# Editing a minibinder against a Romboutsia protein

A tryptophan sits at one end of the binding site, beside acidic residues and a stretch of hydrophobic helical surface. The site belongs to an AbrB/MazE/SpoVT family DNA-binding domain-containing protein from Romboutsia. Nothing was assayed: all structures and effects on binding were predicted.

Target: MKIDSIKISKALERTQINLEKMINDSSKVNECIKVIKKIWDDLETILFYIDVKNLEQDKFDAFTNVMSCFEDIVDNLENNYFNRYMKEFYDSINVFNSVFKQEYNSFVDERKAKIAFNKSGGTAKGTAITNRVTIPTSWIKELGINQENREVKLTLKDNKITVEKIK

Starting 86-residue binder: MSEAFREYVEDSIRAYAELYAEIQRRQRGETLSDAEIEARVAIVADYLTAAVEALYDETGGTDDIPNESVNRTLSRAGKRWLEENP

Predicted complex (target, then binder):
Amino acid sequence: MKIDSIKISKALERTQINLEKMINDSSKVNECIKVIKKIWDDLETILFYIDVKNLEQDKFDAFTNVMSCFEDIVDNLENNYFNRYMKEFYDSINVFNSVFKQEYNSFVDERKAKIAFNKSGGTAKGTAITNRVTIPTSWIKELGINQENREVKLTLKDNKITVEKIK
Amino acid sequence: MSEAFREYVEDSIRAYAELYAEIQRRQRGETLSDAEIEARVAIVADYLTAAVEALYDETGGTDDIPNESVNRTLSRAGKRWLEENP
């Protein structure tokens, strides 16, 4: 069975997003349960595409630990230990993402897009053109670009435009 | 049971059987041939199949079994199998 790195990386991204929602709003039990169910769907997706017999031991341990910690949360949703198991699960997901991030980052992700050619308005000369392309949100998140760190370096070389995070 | 759901259940049984067979192999420190791995996966798959059949019987055979109920059943059964076959 081949590892499908694109599906694994999409499942990892959804898991991280759902975990961030849970961390930011853990006081709402019903909303946490909904997030936990989405995380379970993502874990099963990963299980379908991972060839477990060929995983390095650190990856295997990280994955099986996530599964174990998830079972602990599900079994303890409404008791005094929920916050402890939630922390353990959060830590296990962070280890899992760290261990698999190297493999994720080594794969090329591709998308077709069109440049938008828009006329500039306002005080411009009225004939200025802006050129825009939509960058997938997952790529921006992978680079760590956000509202607080939104500056990038643009490089034109060999007929390629490269976009890089500034530090 | 719809064709798509039956395929999902069969694929899930295989995936969990591969996982728990591999957990056991690594815990025992074994080196196994591909044929020996497949034989062990089949043993675990039979155990997991029985657990899913019990779930199906409990629900009266409805097609509305959520995927998460199947996954929880498989995960719990796989853990139980490991405890019984360390």
């Amino acid at each position: 069975m081949k590892i499908d790195s694109i599906k694994i990386s999409k499942a990892l991204e959804r898991t991280q997003i759902n975990l961030e929602k849970m961390i930011n709003d853990s006081s709402k039990v019903n909303e946490c349960i909904k997030v936990i169910k989405k995380i379970w769907d993502d874990l099963e997706t990963i299980l379908f595409y991972i060839d477990v017999k060929n995983l390095e031991q650190d990856k295997f341990d990280a994955f099986t630990n996530v599964m174990s910690c998830f079972e602990d949360i599900v079994d303890n949703l409404e008791n005094n230990y929920f916050n402890r198991y939630m922390k353990e699960f959060y830590d296990s997901i962070n280890v899992f993402n760290s261990v698999f991030k190297q493999e994720y980052n080594s794969f090329v992700d591709e998308r077709k897009a069109k440049i938008a050619f828009n006329k500039s308005g306002g005080t411009a000369k009225g004939t200025a053109i802006t050129n825009r392309v939509t960058i997938p949100t997952s790529w921006i998140k992978e680079l760590g670009i956000n509202q607080e760190n939104r500056e990038v370096k643009l490089t034109l070389k060999d007929n390629k435009i490269t976009v890089e995070k500034i530090k | 049971m719809s064709e798509a759901f039956r395929e999902y259940v069969e694929d899930s049984i295989r995936a969990y059987a591969e996982l728990y067979a591999e957990i056991q192999r690594r815990q025992r420190g074994e080196t196994l041939s591909d044929a020996e791995i497949e034989a062990r996966v089949a043993i675990v798959a039979d155990y997991l199949t029985a657990a899913v059949e019990a779930l199906y019987d409990e629900t009266g055979g409805t097609d509305d079994i959520p995927n998460e109920s199947v996954n929880r059943t498989l995960s719990r059964a796989g853990k139980r199998w490991l405890e019984e076959n360390p």

The binder's first helix lay across target L47, F48 and F60, while its third faced W40 and several charged target residues. Each mutant was made from, and compared with, the best design so far, called the parent. Edits always refer to the binder.

1. Should D11T+Y16R be adopted, the model predicted, the target would be held more tightly. In helix 1, T11 rested against target F48, which aspartate had only grazed, while R16 kept the tyrosine's contact with target L47. An uncharged side chain may suit the aromatic ring better, but neither edit was tested alone. This mutant became the parent.

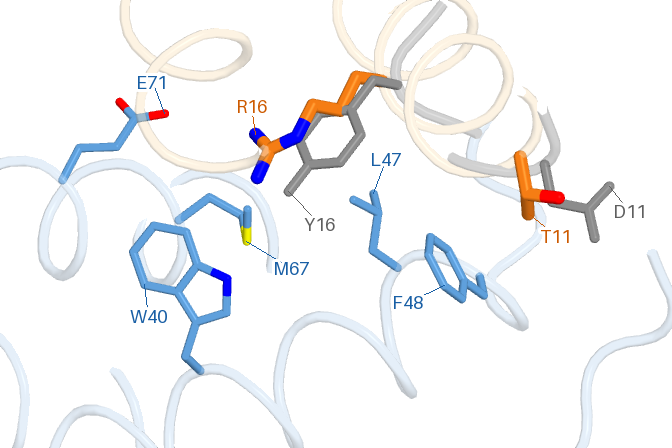
D11T+Y16R near target L47 and F48, with old side chains gray, new ones orange and target residues blue. The close-ups each come from a single predicted structure, whose polar contacts are dashed; only those that persist from model to model count as bonds in the text.

2. Following R26Y+K79H, predicted binding was far weaker, and the parent was kept. Binder R26, in helix 1, had hydrogen-bonded to target Q57 and the backbone of V52 and L55 while lying against F60. Binder K79, in helix 3, had made only glancing contacts. The mutant could not be placed reliably, perhaps because tyrosine cannot donate several hydrogen bonds as arginine does.

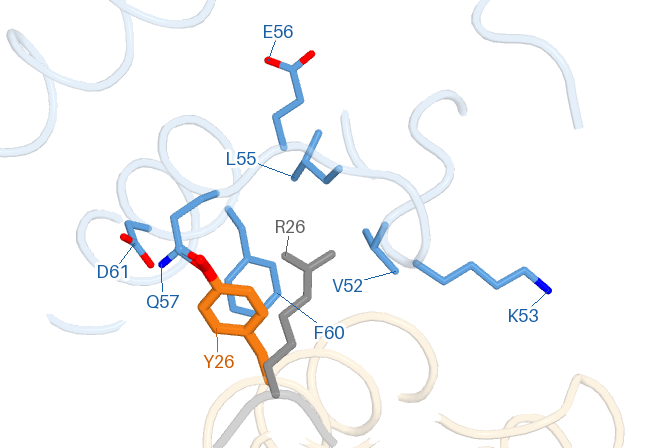
R26Y beside target V52, L55, Q57 and F60.

3. Computed binding strength for A15S+K79Q seemed about level with the parent, which stayed. In helix 1, S15 retained the alanine's contact with target L47 but lost F48, and Q79 merely brushed target E71. Both positions appeared to tolerate some change.

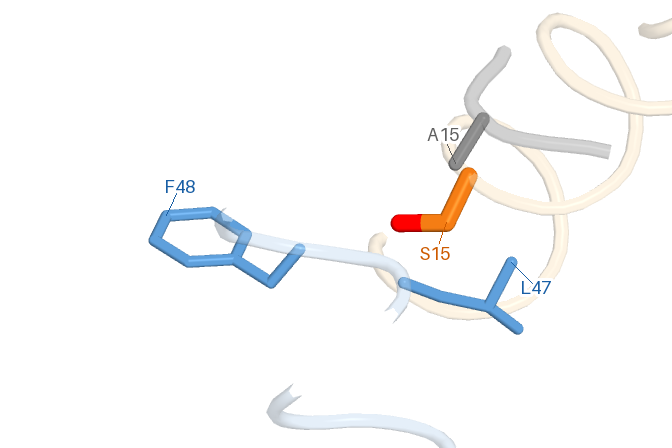
A15S beside target L47 and F48.

4. Set against the parent, T11W+E22W was predicted to bind far more weakly and was dropped. Binder T11 had touched target F48, and E22, farther along helix 1, had lain against target V52, K53 and F60. Two bulky rings may have crowded the interface, though no dependable pose emerged to show this.

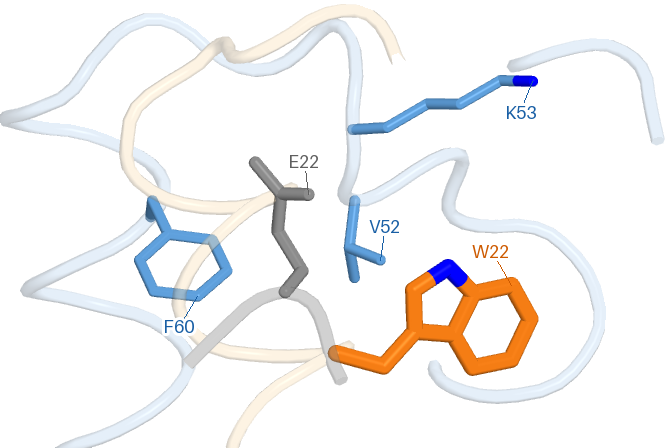
E22W laid onto the parent's pose, near target V52, K53 and F60.

5. When introduced into helix 1, S12P+L19G severely impaired modelled binding. Binder S12 had contacted target F48, and L19 had covered target L47 and F63. Their replacements hardly reached the target, and the binder shifted, gaining some contacts but pulling its Y8 off target E44 and F48. Proline and glycine both tend to destabilize helices, which probably compounded the lost packing.

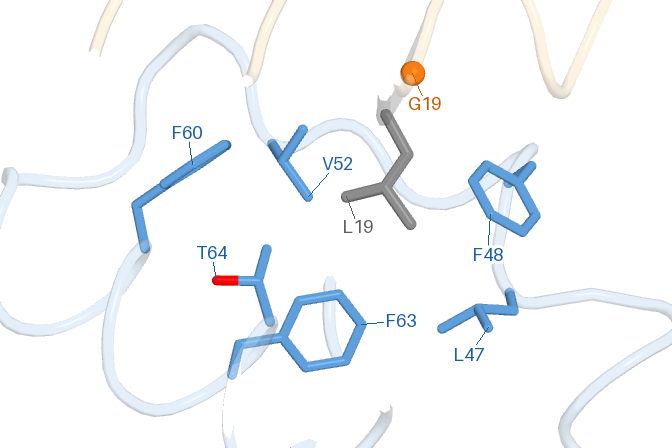
L19G near target L47, F48, F60 and F63.

6. With E18D+R26Y, the binder appeared in the model to bind far less tightly, and its placement was uncertain. Binder E18, in helix 1, had only skimmed target V52. This second setback with tyrosine at 26 suggested that the arginine's hydrogen bonds mattered, although the edit again had a partner.

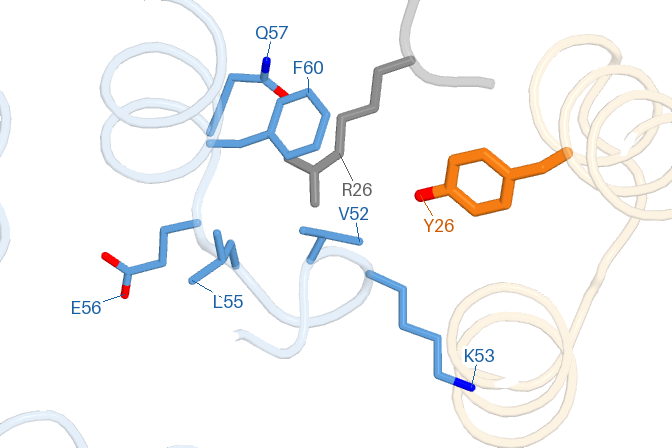
R26Y laid onto the parent's pose, near target V52, L55, Q57 and F60.

7. Were R26I+N71S adopted, the expected hold on the target would be far weaker. Binder I26 still touched target F60 but made none of the arginine's hydrogen bonds, and binder E22 lost target V52 and K53. In helix 3, S71 kept the asparagine's partners, target W40 and E44, hydrogen-bonding to both. The damage therefore seemed likelier to lie around position 26.

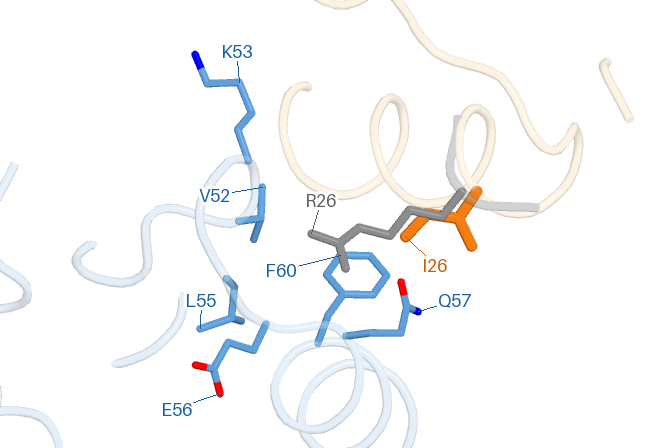
R26I beside target V52, K53, Q57 and F60.

8. After T11D+N71A, the binder was predicted to bind about as strongly as before, so the parent remained. Binder D11 loosened its contact with target F48, and A71 kept target W40 but lost the hydrogen bond to E44. A new salt bridge from binder R16 to target E44 may have compensated.

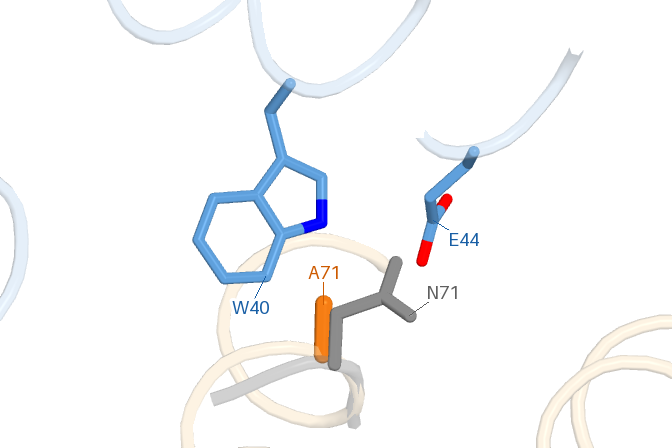
N71A beside target W40 and E44.

9. Modelled binding strength for E18N+L19R was far lower than for the parent. Binder N18 had no steady contact, and R19 left the leucine's site on target L47 and F63 to pair with target E71. The binder shifted, separating its Y8 from target E44 and its A15 from target L47. The hydrophobic patch probably could not accommodate a charge.

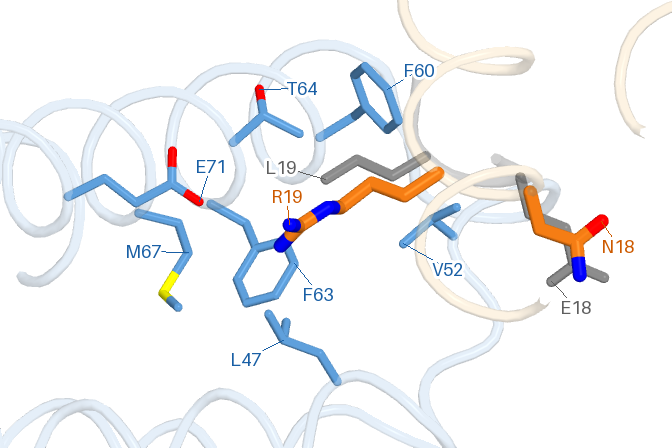
E18N+L19R with target L47, V52, F63 and E71.

10. A15V+I23T and the parent were predicted to bind about equally, and the edits were not kept. In helix 1, V15 covered target L47 and F48 as alanine had, while T23 kept the isoleucine's contact with target F60 but lost T64. New contacts, from binder L19 to target F60 and binder D34 to target K53, may have offset that loss.

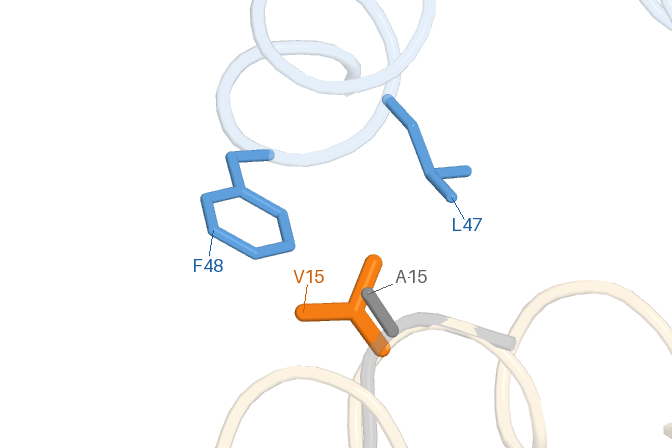
A15V beside target L47 and F48.

11. Introduced into helix 3, N71D+R72L impaired predicted binding. Binder D71 hydrogen-bonded to target W40, but lost the asparagine's bond to E44 and brought a negative charge close to target D41 and E44. Binder L72 touched target V74 as arginine had, leaving repulsion at position 71 the more plausible cause.

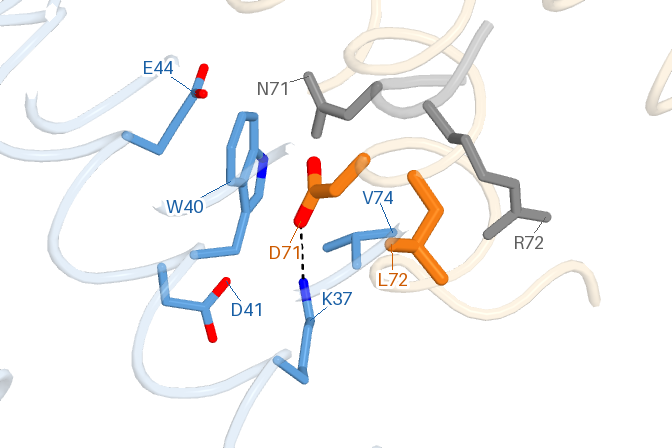
N71D+R72L with target W40, D41, E44 and V74.

12. With R26W+K79N, the modelled binder appeared to bind far less tightly and found no reliable pose. Binder K79 had offered little contact to lose. Tryptophan at 26 might cover target F60, but presumably could not reproduce the arginine's bonds to the target backbone.

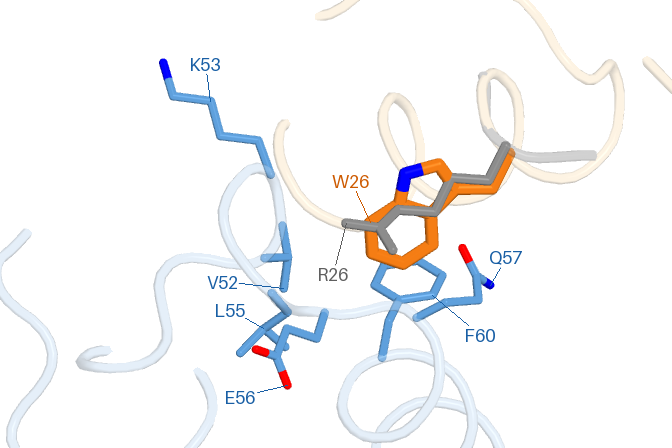
R26W laid onto the parent's pose, near target V52, L55, Q57 and F60.

13. Should L19Y+N71R be adopted, the target was expected to be held more tightly. Binder Y19 kept the leucine's contacts with target L47 and F63 and also reached T64 and M67. Binder R71 stayed against target W40 and formed salt bridges with D41 and E44, although binder R72, S75 and R76 lost contacts. Broader packing and complementary charge may both have helped. This mutant became the parent.

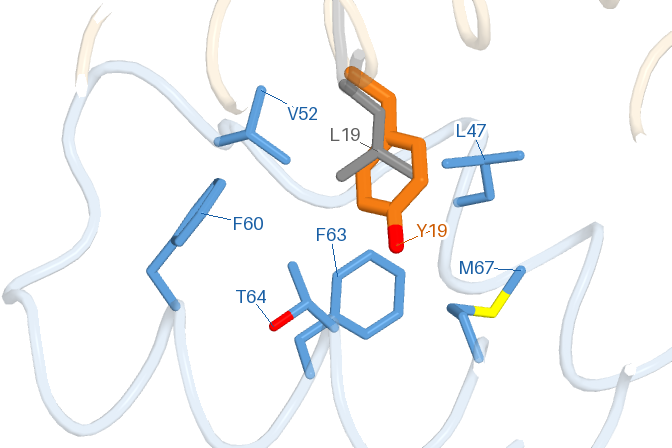
L19Y among target L47, F63, T64 and M67.

14. Following E68R+R72I, computed binding was far weaker, and the parent stood. In helix 3, E68 had touched target W40 and formed a salt bridge with K37, while R72 had only grazed that tryptophan. The binder shifted, its Y8 left target E44 and F48, and both new side chains made little contact. Repulsion between binder R68 and target K37 was a plausible trigger.

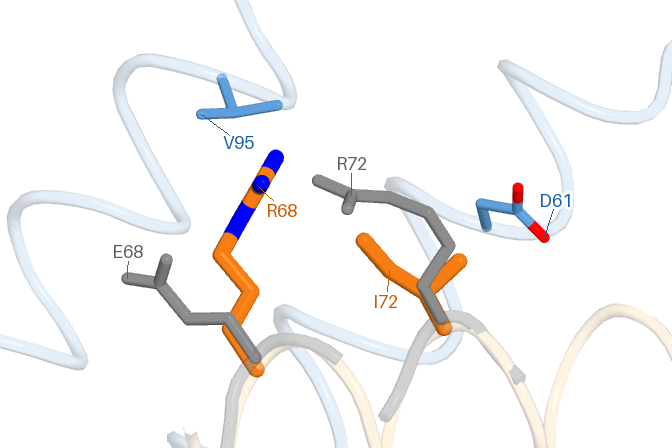
E68R+R72I near target D61 and V95, with the parent laid onto the new pose.

15. Predicted binding strength for S12K+R26M seemed about level with the parent, which was retained. Binder K12 left target F48 for salt bridges with target E71 and D72 and a hydrogen bond to the backbone of S68. Binder M26 gave up the arginine's network and settled on target F48 and Y49. Because the pose differed, this did not show that methionine could fill the arginine's original role.

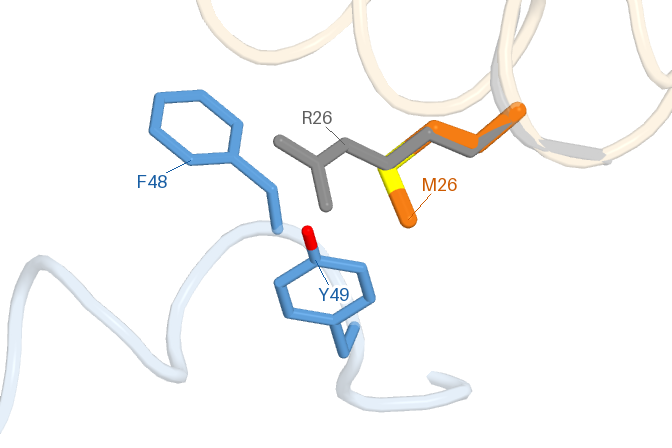
R26M near target F48 and Y49, with the parent laid onto the new pose.

The best design was mutant 13, carrying D11T+Y16R+L19Y+N71R. It was predicted to bind far better than the starting binder, with a confidently modelled interface.

Final binder: MSEAFREYVETSIRARAEYYAEIQRRQRGETLSDAEIEARVAIVADYLTAAVEALYDETGGTDDIPNESVRRTLSRAGKRWLEENP

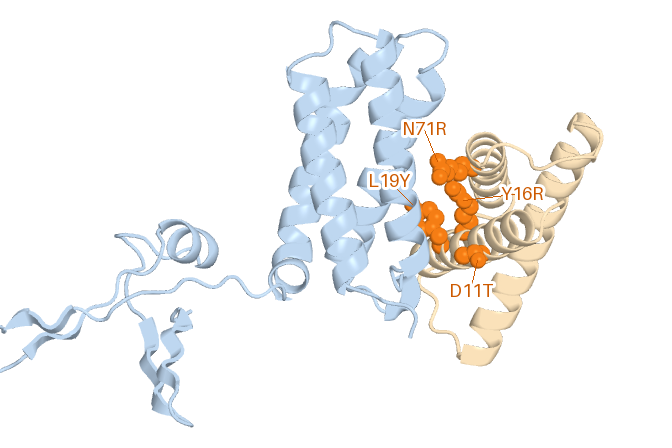
The final complex, with the target pale blue, the binder pale orange and the side chains changed from the start as orange spheres.

The predictions favored an intact first helix, with binder Y8, T11 and a small residue at 15 against target F48, R16 against target L47, and E22 and I23 against target F60. Position 19 did best with a large, uncharged side chain such as tyrosine. In this pose, position 26 called for arginine, apparently for its hydrogen bonds to target V52, L55 and Q57.

On helix 3, the predictions favored complementary charges: binder E68 by target K37, and binder R71 by target D41 and E44, with both resting on target W40. They disfavored mutants that put proline and glycine or paired tryptophans into helix 1, a positive charge at 19 or 68, or an acid at 71.